The target is a RimJ/RimL family protein N-acetyltransferase from Alphaproteobacteria; its sequence here may be one domain of the protein.

Target sequence: MFSVRIDDELELALLVPKYARQNYDIIAAEQDYLNQWLHWPKDTKSYDDLNKFAVESIKEFADGKSMTCAIVYNGAAVGCCGFNSITPTLKKALIGYWLGSEFQGKGIMTRVVKFLIQYGFDELGLEKIETAHAVGNVPSQKVILAAGFEQEGVIKNAENLHGKIVDHVIYGICK

Starting binder, a 65-residue minibinder: MRSSIRITRAELRRFLRRYGRREGDEEEFYELWEIFSEVFERKARESGDDDDVLELPIELFDEDL

Predicted starting complex, target first:
């Protein structure tokens, strides 16, 4: 329900509560891995936290403010992606994503990010898509560059990542 | 070309109910319907208008809509 197929093995589905609950199993099992570059996994402590996140995500989707999806790989939710923020007056959106550790190295995230770029341009009428990563996040940088983004700058002191203030590299791709 | 669909509250309810019956998961239908109903009700309160329409991506819908 509320899904689009990328290819034979990949699908993006709206982050409805059932997929959010499947993603909780990964988040709970992979705390050390996910907290390396994400600020929120340590604060996700129950299925109820994921249910609340899914409910709020659907409300924002219905308001046209964001589009949060589960990454479905061979029928199972293995991560999350989407447009975290949509700015209609600029026809612009921000992409965010994460993927469970056992699904890395398969080209999944690059395929997902490329799909989101084309979807944003063709179906959402966007003129620009942006993304960012913390300085030092080489895996995310490789995905971003492979997808065709160009660096637009560095924002100093952009995020408090578990007590460490980190810089972000900022990227954009235009239609 | 249309990149989204405009849908009324009644149309969305019919779509979600039909999907729930087909998948044998009517509890999921009621969960999703409650969420979208809150969006429609909030928009009605903010505008003072009972006619509300959402703009949703067409490719995220089943063909049965």
């Amino acid at each position: 329900m509320f899904s689009v197929r990328i290819d034979d093995e990949l699908e993006l589905a709206l982050l409805v509560p059932k997929y959010a609950r499947q993603n909780y199993d990964i988040i709970a099992a992979e705390q050390d891995y996910l907290n390396q570059w994400l600020h929120w996994p340590k604060d996700t402590k129950s299925y109820d936290d994921l249910n609340k996140f899914a409910v709020e995500s659907i409300k924002e989707f219905a308001d046209g403010k964001s589009m949060t999806c589960a990454i479905v790989y061979n029928g199972a939710a293995v991560g999350c992606c989407g447009f975290n923020s949509i700015t209609p007056t600029l026809k612009k959106a921000l992409i965010g994503y994460w993927l469970g550790s056992e699904f890395q190295g398969k080209g999944i995230m690059t395929r997902v990010v490329k799909f989101l770029i084309q979807y944003g341009f063709d179906e959402l009428g966007l003129e620009k898509i942006e993304t960012a990563h913390a300085v030092g996040n080489v895996p995310s940088q490789k995905v971003i560059l492979a997808a065709g983004f160009e660096q637009e700058g560095v924002i100093k002191n952009a995020e408090n990542l578990h007590g460490k203030i980190v810089d972000h590299v900022i990227y954009g791709i235009c239609k | 070309m249309r990149s989204s669909i405009r849908i009324t509250r009644a149309e969305l309810r019919r779509f979600l109910r039909r999907y729930g019956r087909r998948e044998g998961d009517e509890e999921e239908f009621y969960e999703l319907w409650e969420i979208f109903s809150e969006v429609f009700e909030r928009k009605a309160r903010e505008s003072g208008d009972d006619d509300d329409v959402l703009e949703l991506p067409i490719e995220l819908f089943d063909e049965d809509l």

All structures and outcomes here are computed rather than measured, so real binding may differ from what the models predict.

Trial 1 makes three edits: E31M, L60V and F61Y. Applied to this binder, they are together predicted to be detrimental to binding the target. In the baseline, Glu31 on helix 2 touches the target's Pro17 and pairs with its Arg21. Leu60, in the loop near the C-terminus, packs against the target's Phe2, Ser3 and Phe61 and shares a backbone-to-backbone hydrogen bond with Phe2; Phe61 of the binder also rests on Phe2. The model finds no docked arrangement it trusts for the variant, so the new contacts are unknown and the blame can't be divided. The baseline stays.

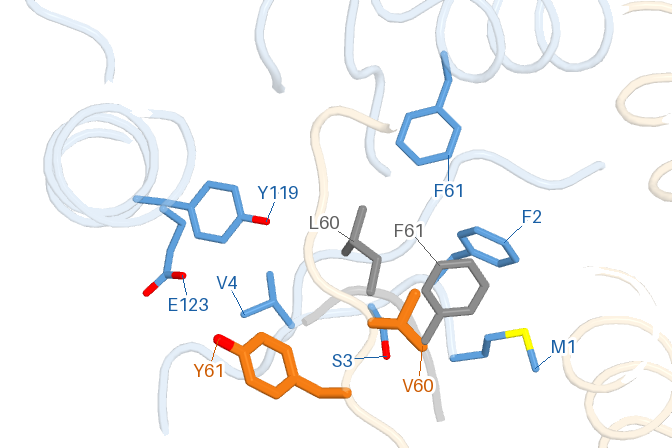
L60V and F61Y in close-up, with the old side chains gray, the new ones orange and the target's residues, including Phe2, Ser3 and Phe61, blue. Each close-up shows one of several predicted models, with close polar atoms joined by dashes; the description keeps to bonds found in a majority of the models.

Trial 2 is a single edit, E38H. Swapping in E38H is predicted to leave the binder a weaker binder of the target. Glu38, on helix 2, packs against the target's Lys59 and forms a salt bridge with it. Histidine is mostly uncharged at neutral pH, so the likely reason is the loss of a negative charge opposite that lysine, though the variant's docked pose is not reliable enough to confirm it. The baseline is unchanged.

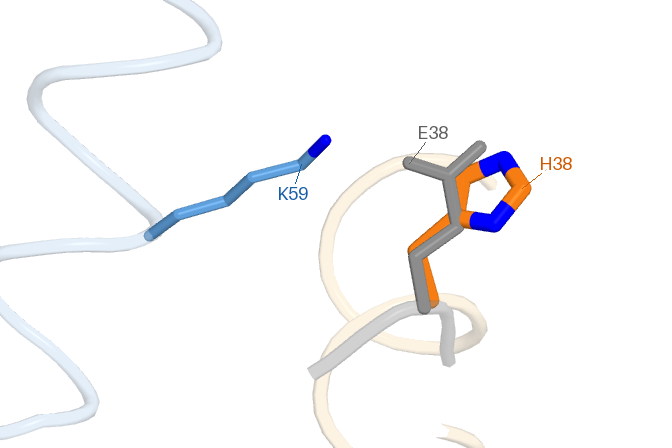
E38H in close-up, with the target's Lys59.

Trial 3 combines E28R, E31I and I35L, all on helix 2. The triple variant, set against the running best, is predicted to be a far weaker binder of the target. Glu28 starts out paired with the target's Lys18, and Glu31 with its Arg21, while Ile35 packs on Val55 and Ile58. Two acids facing basic residues are lost, one of them to an arginine, so charge is a plausible cause. Without a dependable pose, the share of each edit stays open. The baseline stays.

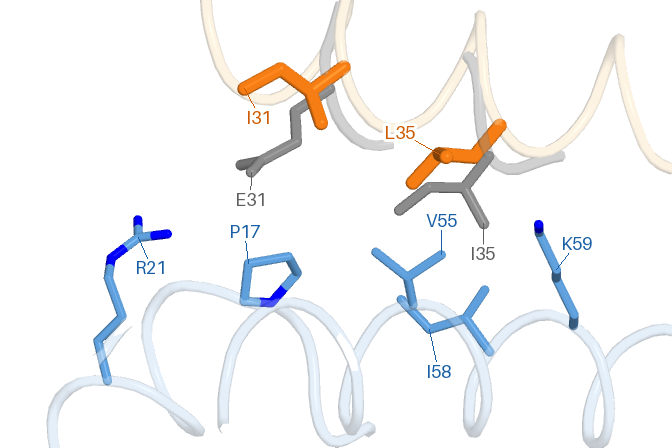
I35L and E31I, with the variant laid onto the earlier design's pose, beside the target's Pro17, Arg21, Val55, Ile58 and Lys59.

Trial 4 tests L60M alone. Applied to this binder, L60M is predicted to be neutral for binding the target. Met60 keeps the backbone-to-backbone hydrogen bond with the target's Phe2 and still packs on that residue. It gives up Ser3 and Phe61 but reaches Leu14, while Leu16 of the binder loses its contact with Met1. Both side chains are greasy and similar in size, which probably explains the near tie. The edit is not carried forward.

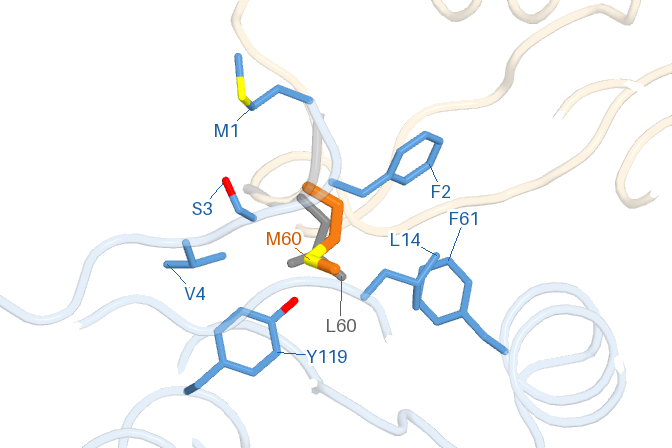
L60M in close-up, with the target's Phe2, Ser3, Leu14 and Phe61 among the residues drawn.

Trial 5 brings together L12Y, L16M and R42F. Swapping in these three is predicted to leave the binder a much weaker binder of the target. On helix 1, Leu12 only grazes the target's Phe2, while Leu16 packs on Met1 and Phe2. On helix 2, Arg42 forms a salt bridge with Asp63, which phenylalanine cannot do. That lost charge pair may contribute, but the model gives no trustworthy pose and the edits are not separated. The baseline stays.

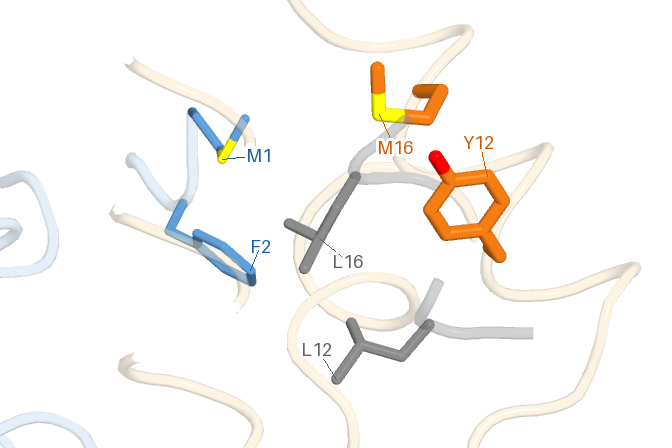
L16M and L12Y, with the variant laid onto the earlier design's pose, beside the target's Met1 and Phe2.

Trial 6 joins F15Y and Y19S to L60M. The triple variant, set against the running best, is predicted to be a far stronger binder of the target, and it becomes the new baseline. On helix 1, Tyr15 keeps the packing on the target's Met1, adds Phe2, and makes a side-chain hydrogen bond to Met1's backbone. Tyr19 made such a bond before; Ser19 only packs there. Met60 now touches Phe2, Leu14, Phe61, Met67 and Tyr119, and its backbone bonds to that of Ser3. Glu23 and Asp62 also gain hydrogen bonds to Met1's backbone. Since L60M alone is neutral in trial 4, the gain probably depends on one or both helix 1 edits, perhaps in combination with it.

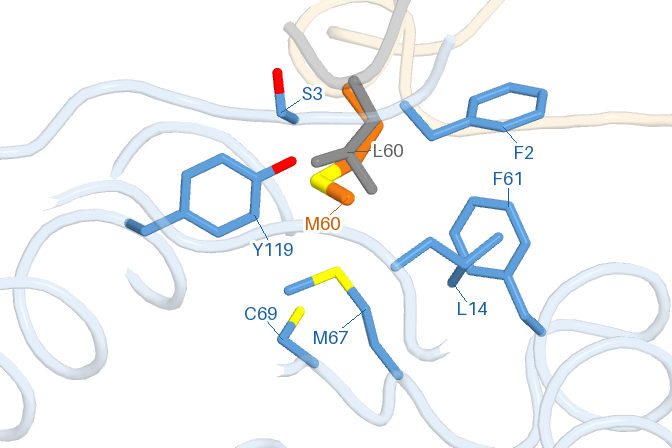
L60M in close-up, with the target's Phe2, Ser3, Leu14, Phe61, Met67, Cys69 and Tyr119.

Trial 7 makes three hydrophobic swaps: F29L, I35M and L54I. Applied to this binder, they are together predicted to be strongly detrimental to binding the target. Ile35 packs on the target's Val55, Ile58 and Lys59, whereas Phe29 on helix 2 and Leu54 on strand 2 only brush Met1 and Ala62. A poorer fit of the new shapes is possible, but no reliable pose shows it, and no single edit can be blamed. The baseline stays.

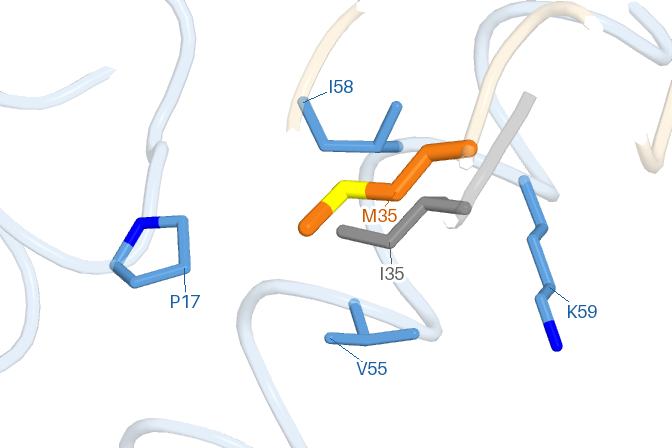
I35M in close-up, with the target's Pro17, Val55, Ile58 and Lys59.

Trial 8 edits helix 2 at three places: L32F, V39L and R42Y. Swapping them in is predicted to leave the binder a much weaker binder of the target. Leu32 packs on the target's Met1 and Val16, Val39 on Lys59 and Ala62, and Arg42 pairs with Asp63. Tyrosine cannot replace arginine's positive charge, a likely part of the loss. The two larger hydrophobic side chains may also matter, but the pose is too uncertain to tell. The baseline stays.

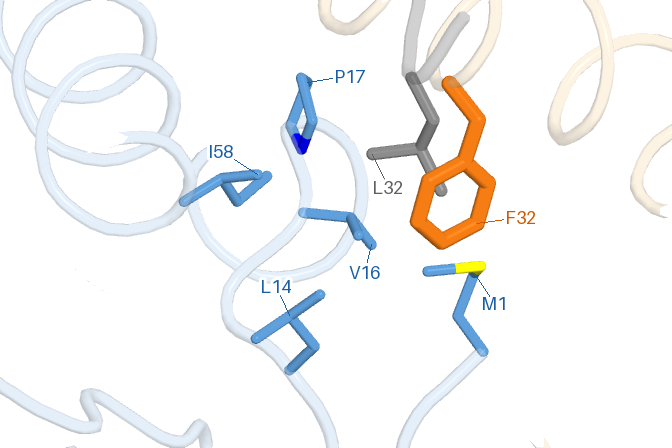
L32F in close-up, with the target's Met1, Leu14, Val16, Pro17 and Ile58.

Trial 9 is D25S, in the loop before helix 2. The D25S variant, set against the running best, is predicted to be a weaker binder of the target. Asp25 forms a salt bridge with the target's Lys18; Ser25 has no lasting contact with the target. Serine is polar but uncharged, so losing that charge pair is the probable reason. The baseline stays.

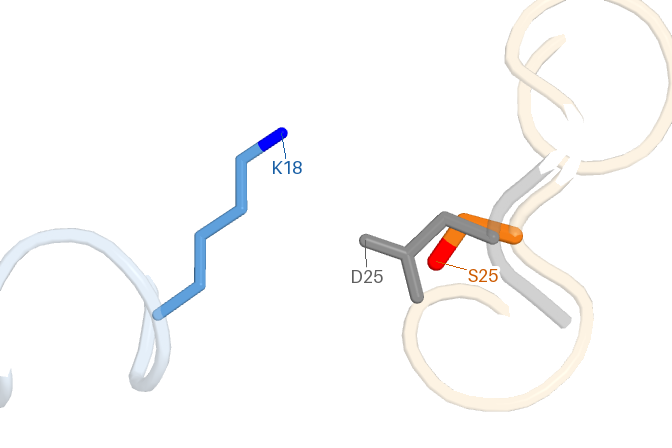
D25S in close-up, with the target's Lys18.

Trial 10 returns to position 31 with E31Y. Applied to this binder, E31Y is predicted to be beneficial for binding the target, and it is carried forward. Glu31 packs on the target's Pro17 and pairs with Arg21. Tyr31 gives up that charge pair, but packs on both Pro17 and Val55 and hydrogen-bonds to Asn51. A side chain both aromatic and polar seems to suit this mixed patch. Nearby, Leu32 gains Ile58 and Phe36 gains Phe61, while Glu38 no longer packs on Lys59.

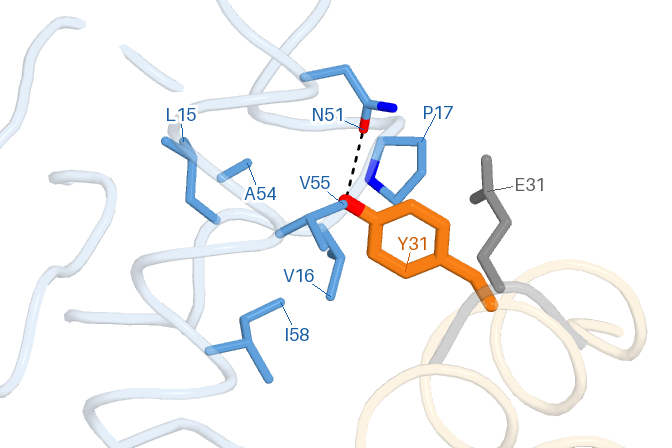
E31Y in close-up, with the target's Pro17, Asn51 and Val55 among the residues drawn.

Trial 11 combines R2P, R18K and E28T. Swapping them in is predicted to leave the binder a weaker binder of the target. Residues 2 and 18 have no steady target contact before or after. Thr28 keeps Glu28's packing on Met1 and Val16, but Tyr15 shifts its hydrogen bond and packing from Met1 to Phe2, and Asp62 loses its bond to Phe2's backbone. These shifts may explain the drop, but don't say which edit causes it. The baseline stays.

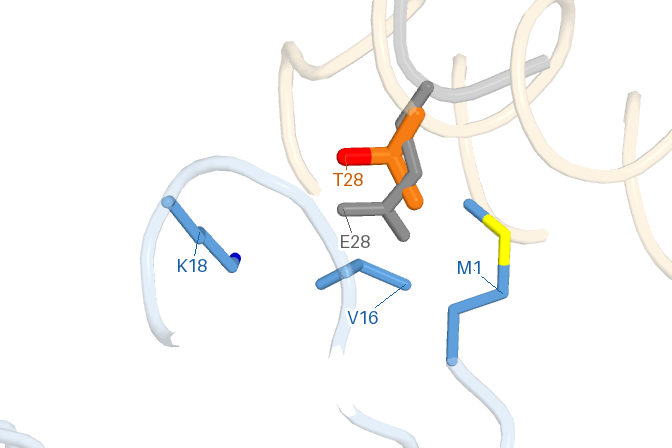
E28T in close-up, with the target's Met1, Val16 and Lys18.

Trial 12 makes three small polar changes: Y15F, S19A and D62N. The triple variant, set against the running best, is predicted to be a weaker binder of the target. Phe15 lacks the hydroxyl and loses the hydrogen bond to Met1's backbone, packing on Phe2 instead. Ala19 scarcely meets Met1. Asn62 keeps its bond to Ser3 but loses those to the backbones of Met1 and Phe2. Fewer hydrogen bonds probably hurt, though the edits aren't separated. The baseline stays.

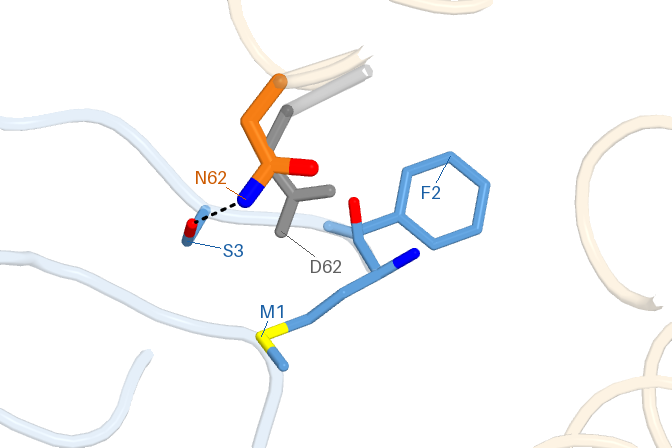
D62N in close-up, with the target's Met1, Phe2 and Ser3.

Trial 13 isolates E28T. Applied to this binder, E28T is predicted to be detrimental to binding the target. Thr28 still packs on the target's Met1 and Val16, so its own contacts don't explain the result. Tyr15 leaves Met1 for Phe2, Ile35 loses Lys59, and Asp62 loses its bond to Phe2's backbone. The removed negative charge may matter too, with the target's Lys18 in this region. The baseline stays.

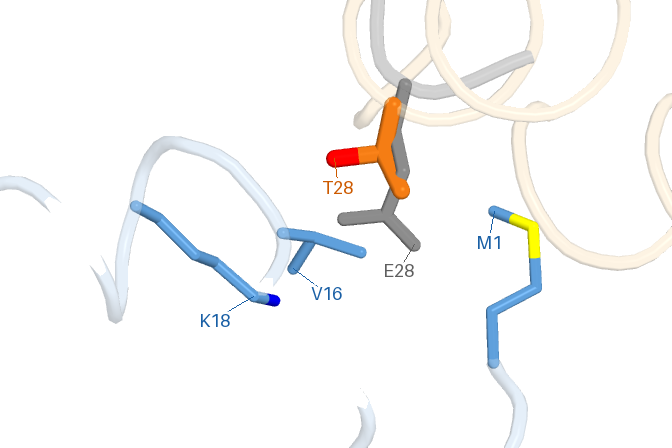
E28T in close-up, as a single edit, with the target's Met1, Val16 and Lys18.

Trial 14 combines R2H, F36M and E59R. Swapping them in is predicted to leave the binder a much weaker binder of the target. Arg59 replaces a like-charge clash with a salt bridge to the target's Glu123, which looks favorable on its own. However, Met36 loses Phe36's contact with Phe2, and Tyr15 and Leu16 both lose Met1. The loss of an aromatic ring at position 36 may contribute, but the cause isn't isolated. The baseline stays.

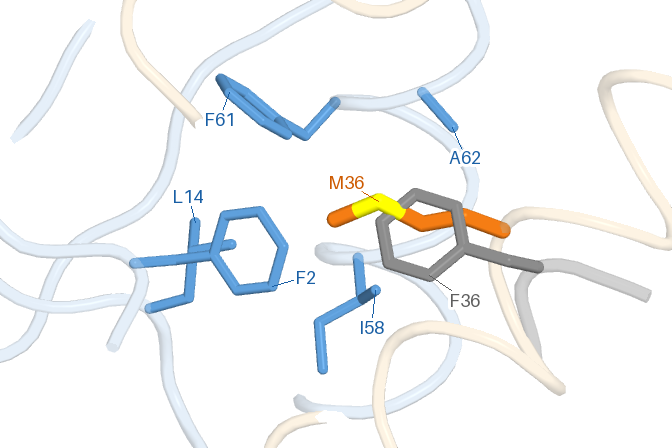
F36M in close-up, with the target's Phe2, Leu14, Ile58, Phe61 and Ala62.

Trial 15 is R2P alone. The R2P variant, set against the running best, is predicted to be an equivalent binder of the target. Residue 2 lies in the N-terminal loop and has no steady target contact with either side chain, which probably explains the tie. The baseline stays.

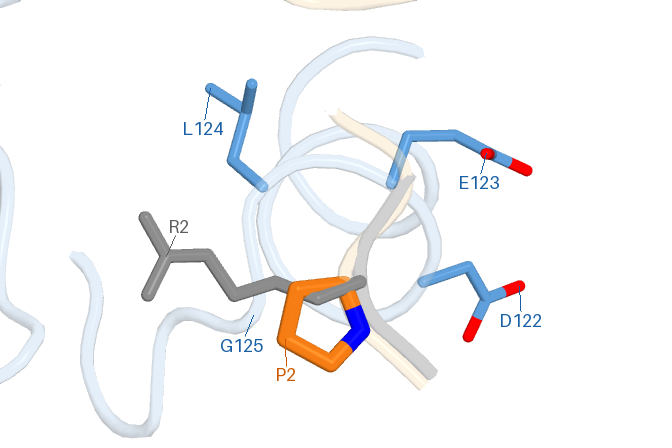
R2P in close-up, with the target's Asp122, Glu123, Leu124 and Gly125.

Trial 16 combines R2D, E28Q and E38A. Applied to this binder, they are together predicted to be detrimental to binding the target. Gln28 keeps the packing on Met1 and Val16, but Ala38 cannot form Glu38's salt bridge with Lys59. That loss is a likely contributor, in line with E38H in trial 2. Asp62 also loses its bonds to Ser3 and to Phe2's backbone, so the cause remains shared. The baseline stays.

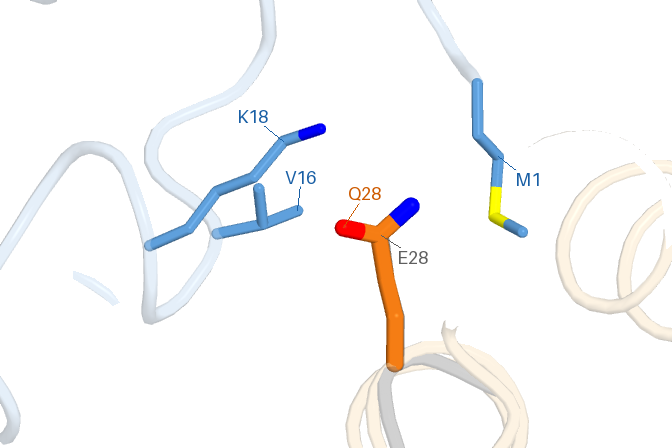
E28Q in close-up, with the target's Met1, Val16 and Lys18.

Trial 17 tests L54I on strand 2. Swapping in L54I is predicted to leave the binder a weaker binder of the target. Leu54 merely grazes the target's Ala62, and Ile54 has no steady contact, so little is lost directly. Asp62 drops its bonds to Ser3 and Phe2's backbone, perhaps through a small shift in the binder, but the contacts don't settle the matter. The baseline stays.

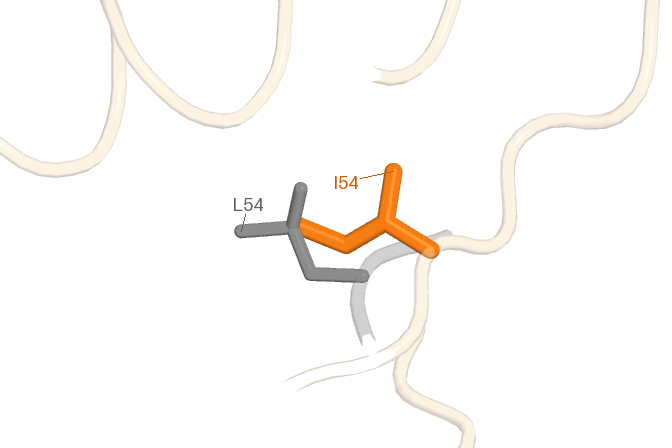
L54I, with the old binder laid onto the new pose and no target residue close enough to be drawn.

Trial 18 is P57G, also on strand 2. The P57G variant, set against the running best, is predicted to be a far weaker binder of the target. Pro57 packs on the target's Phe61; glycine has no side chain to do so. The whole pose shifts, and Tyr15 and Leu16 lose Met1. Glycine's greater flexibility may add to the lost packing. The baseline stays.

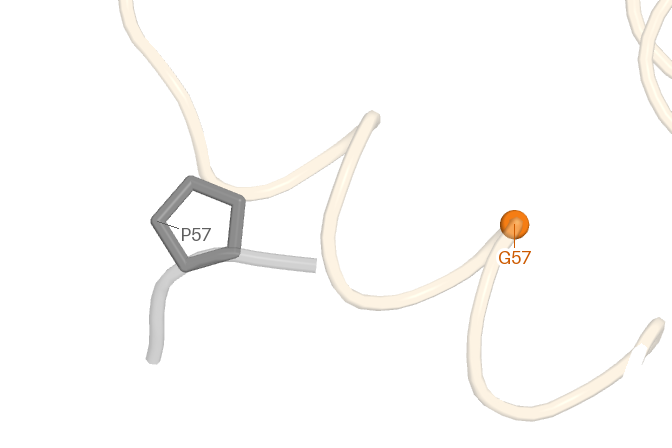
P57G, with the old binder laid onto the new pose and no target residue close enough to be drawn.

Trial 19 combines R2N, E28A and Y31L. Applied to this binder, they are together predicted to be strongly detrimental to binding the target. Leu31 still packs on Pro17 and Val55 but cannot hydrogen-bond to Asn51, a likely part of the loss. Ala28 keeps its packing but not its charge, and Glu38 loses its salt bridge with Lys59. The edits aren't separated. The baseline stays.

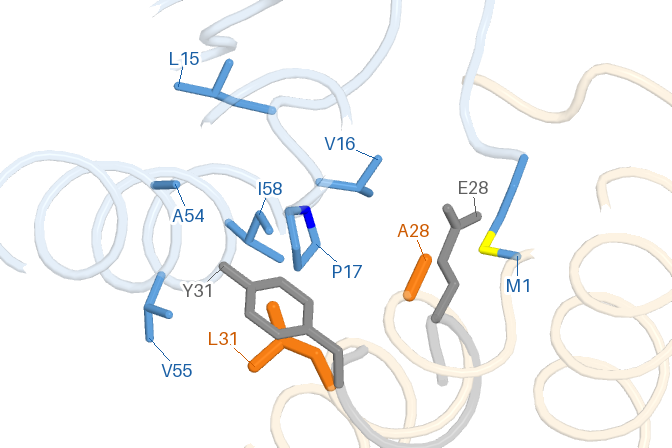
Y31L and E28A in close-up, with the target's Met1, Val16, Pro17 and Val55 among the residues drawn.

The best design overall is therefore the one from trial 10, carrying F15Y, Y19S, E31Y and L60M. It is predicted to bind far better than the start.

Final binder: MRSSIRITRAELRRYLRRSGRREGDEEEFYYLWEIFSEVFERKARESGDDDDVLELPIEMFDEDL

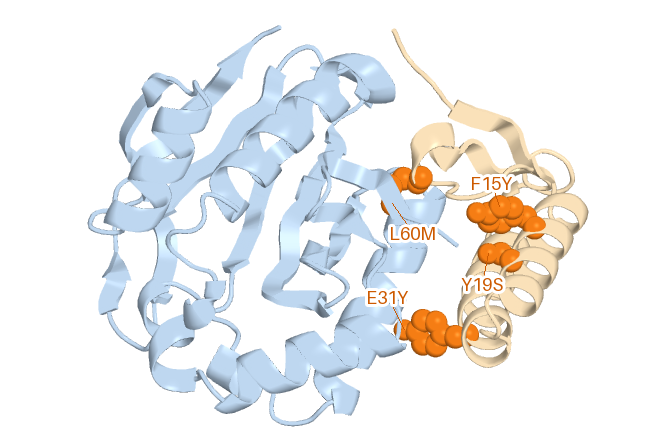
The whole final complex, with the target pale blue, the binder pale orange and the side chains that differ from the start shown as orange spheres.

For this target, the predictions favor a greasy helix 2 face edged with charge. Leu32, Ile35, Phe36 and Val39 cover Met1, Val16, Val55, Ile58 and Ala62; every swap tried there sits in a much weaker variant, but always with other edits, so keeping them is prudent rather than proven. Position 31 wants tyrosine, which can pack on Pro17 and Val55 and also bond to Asn51. Methionine, isoleucine and leucine there appear only in weaker combinations.

The charges should complement the target's. An acid at 25 faces Lys18 and one at 38 faces Lys59, and single edits support both. Glu28 is also worth keeping, although its contacts don't fully say why. Arg42 pairs with Asp63, and both aromatic replacements fall in much weaker combinations.

Around the target's N-terminal strand, the predictions favor Tyr15 and Asp62, whose side chains bond to its backbone, with Ser19 and Met60 alongside. How much each contributes is unresolved, and Met60 alone brings no gain. Pro57 should stay against Phe61, and Leu54 is better left alone despite its faint contact. Position 2 tolerates proline. What to avoid, above all, is removing an acid that faces a lysine, or putting glycine at 57.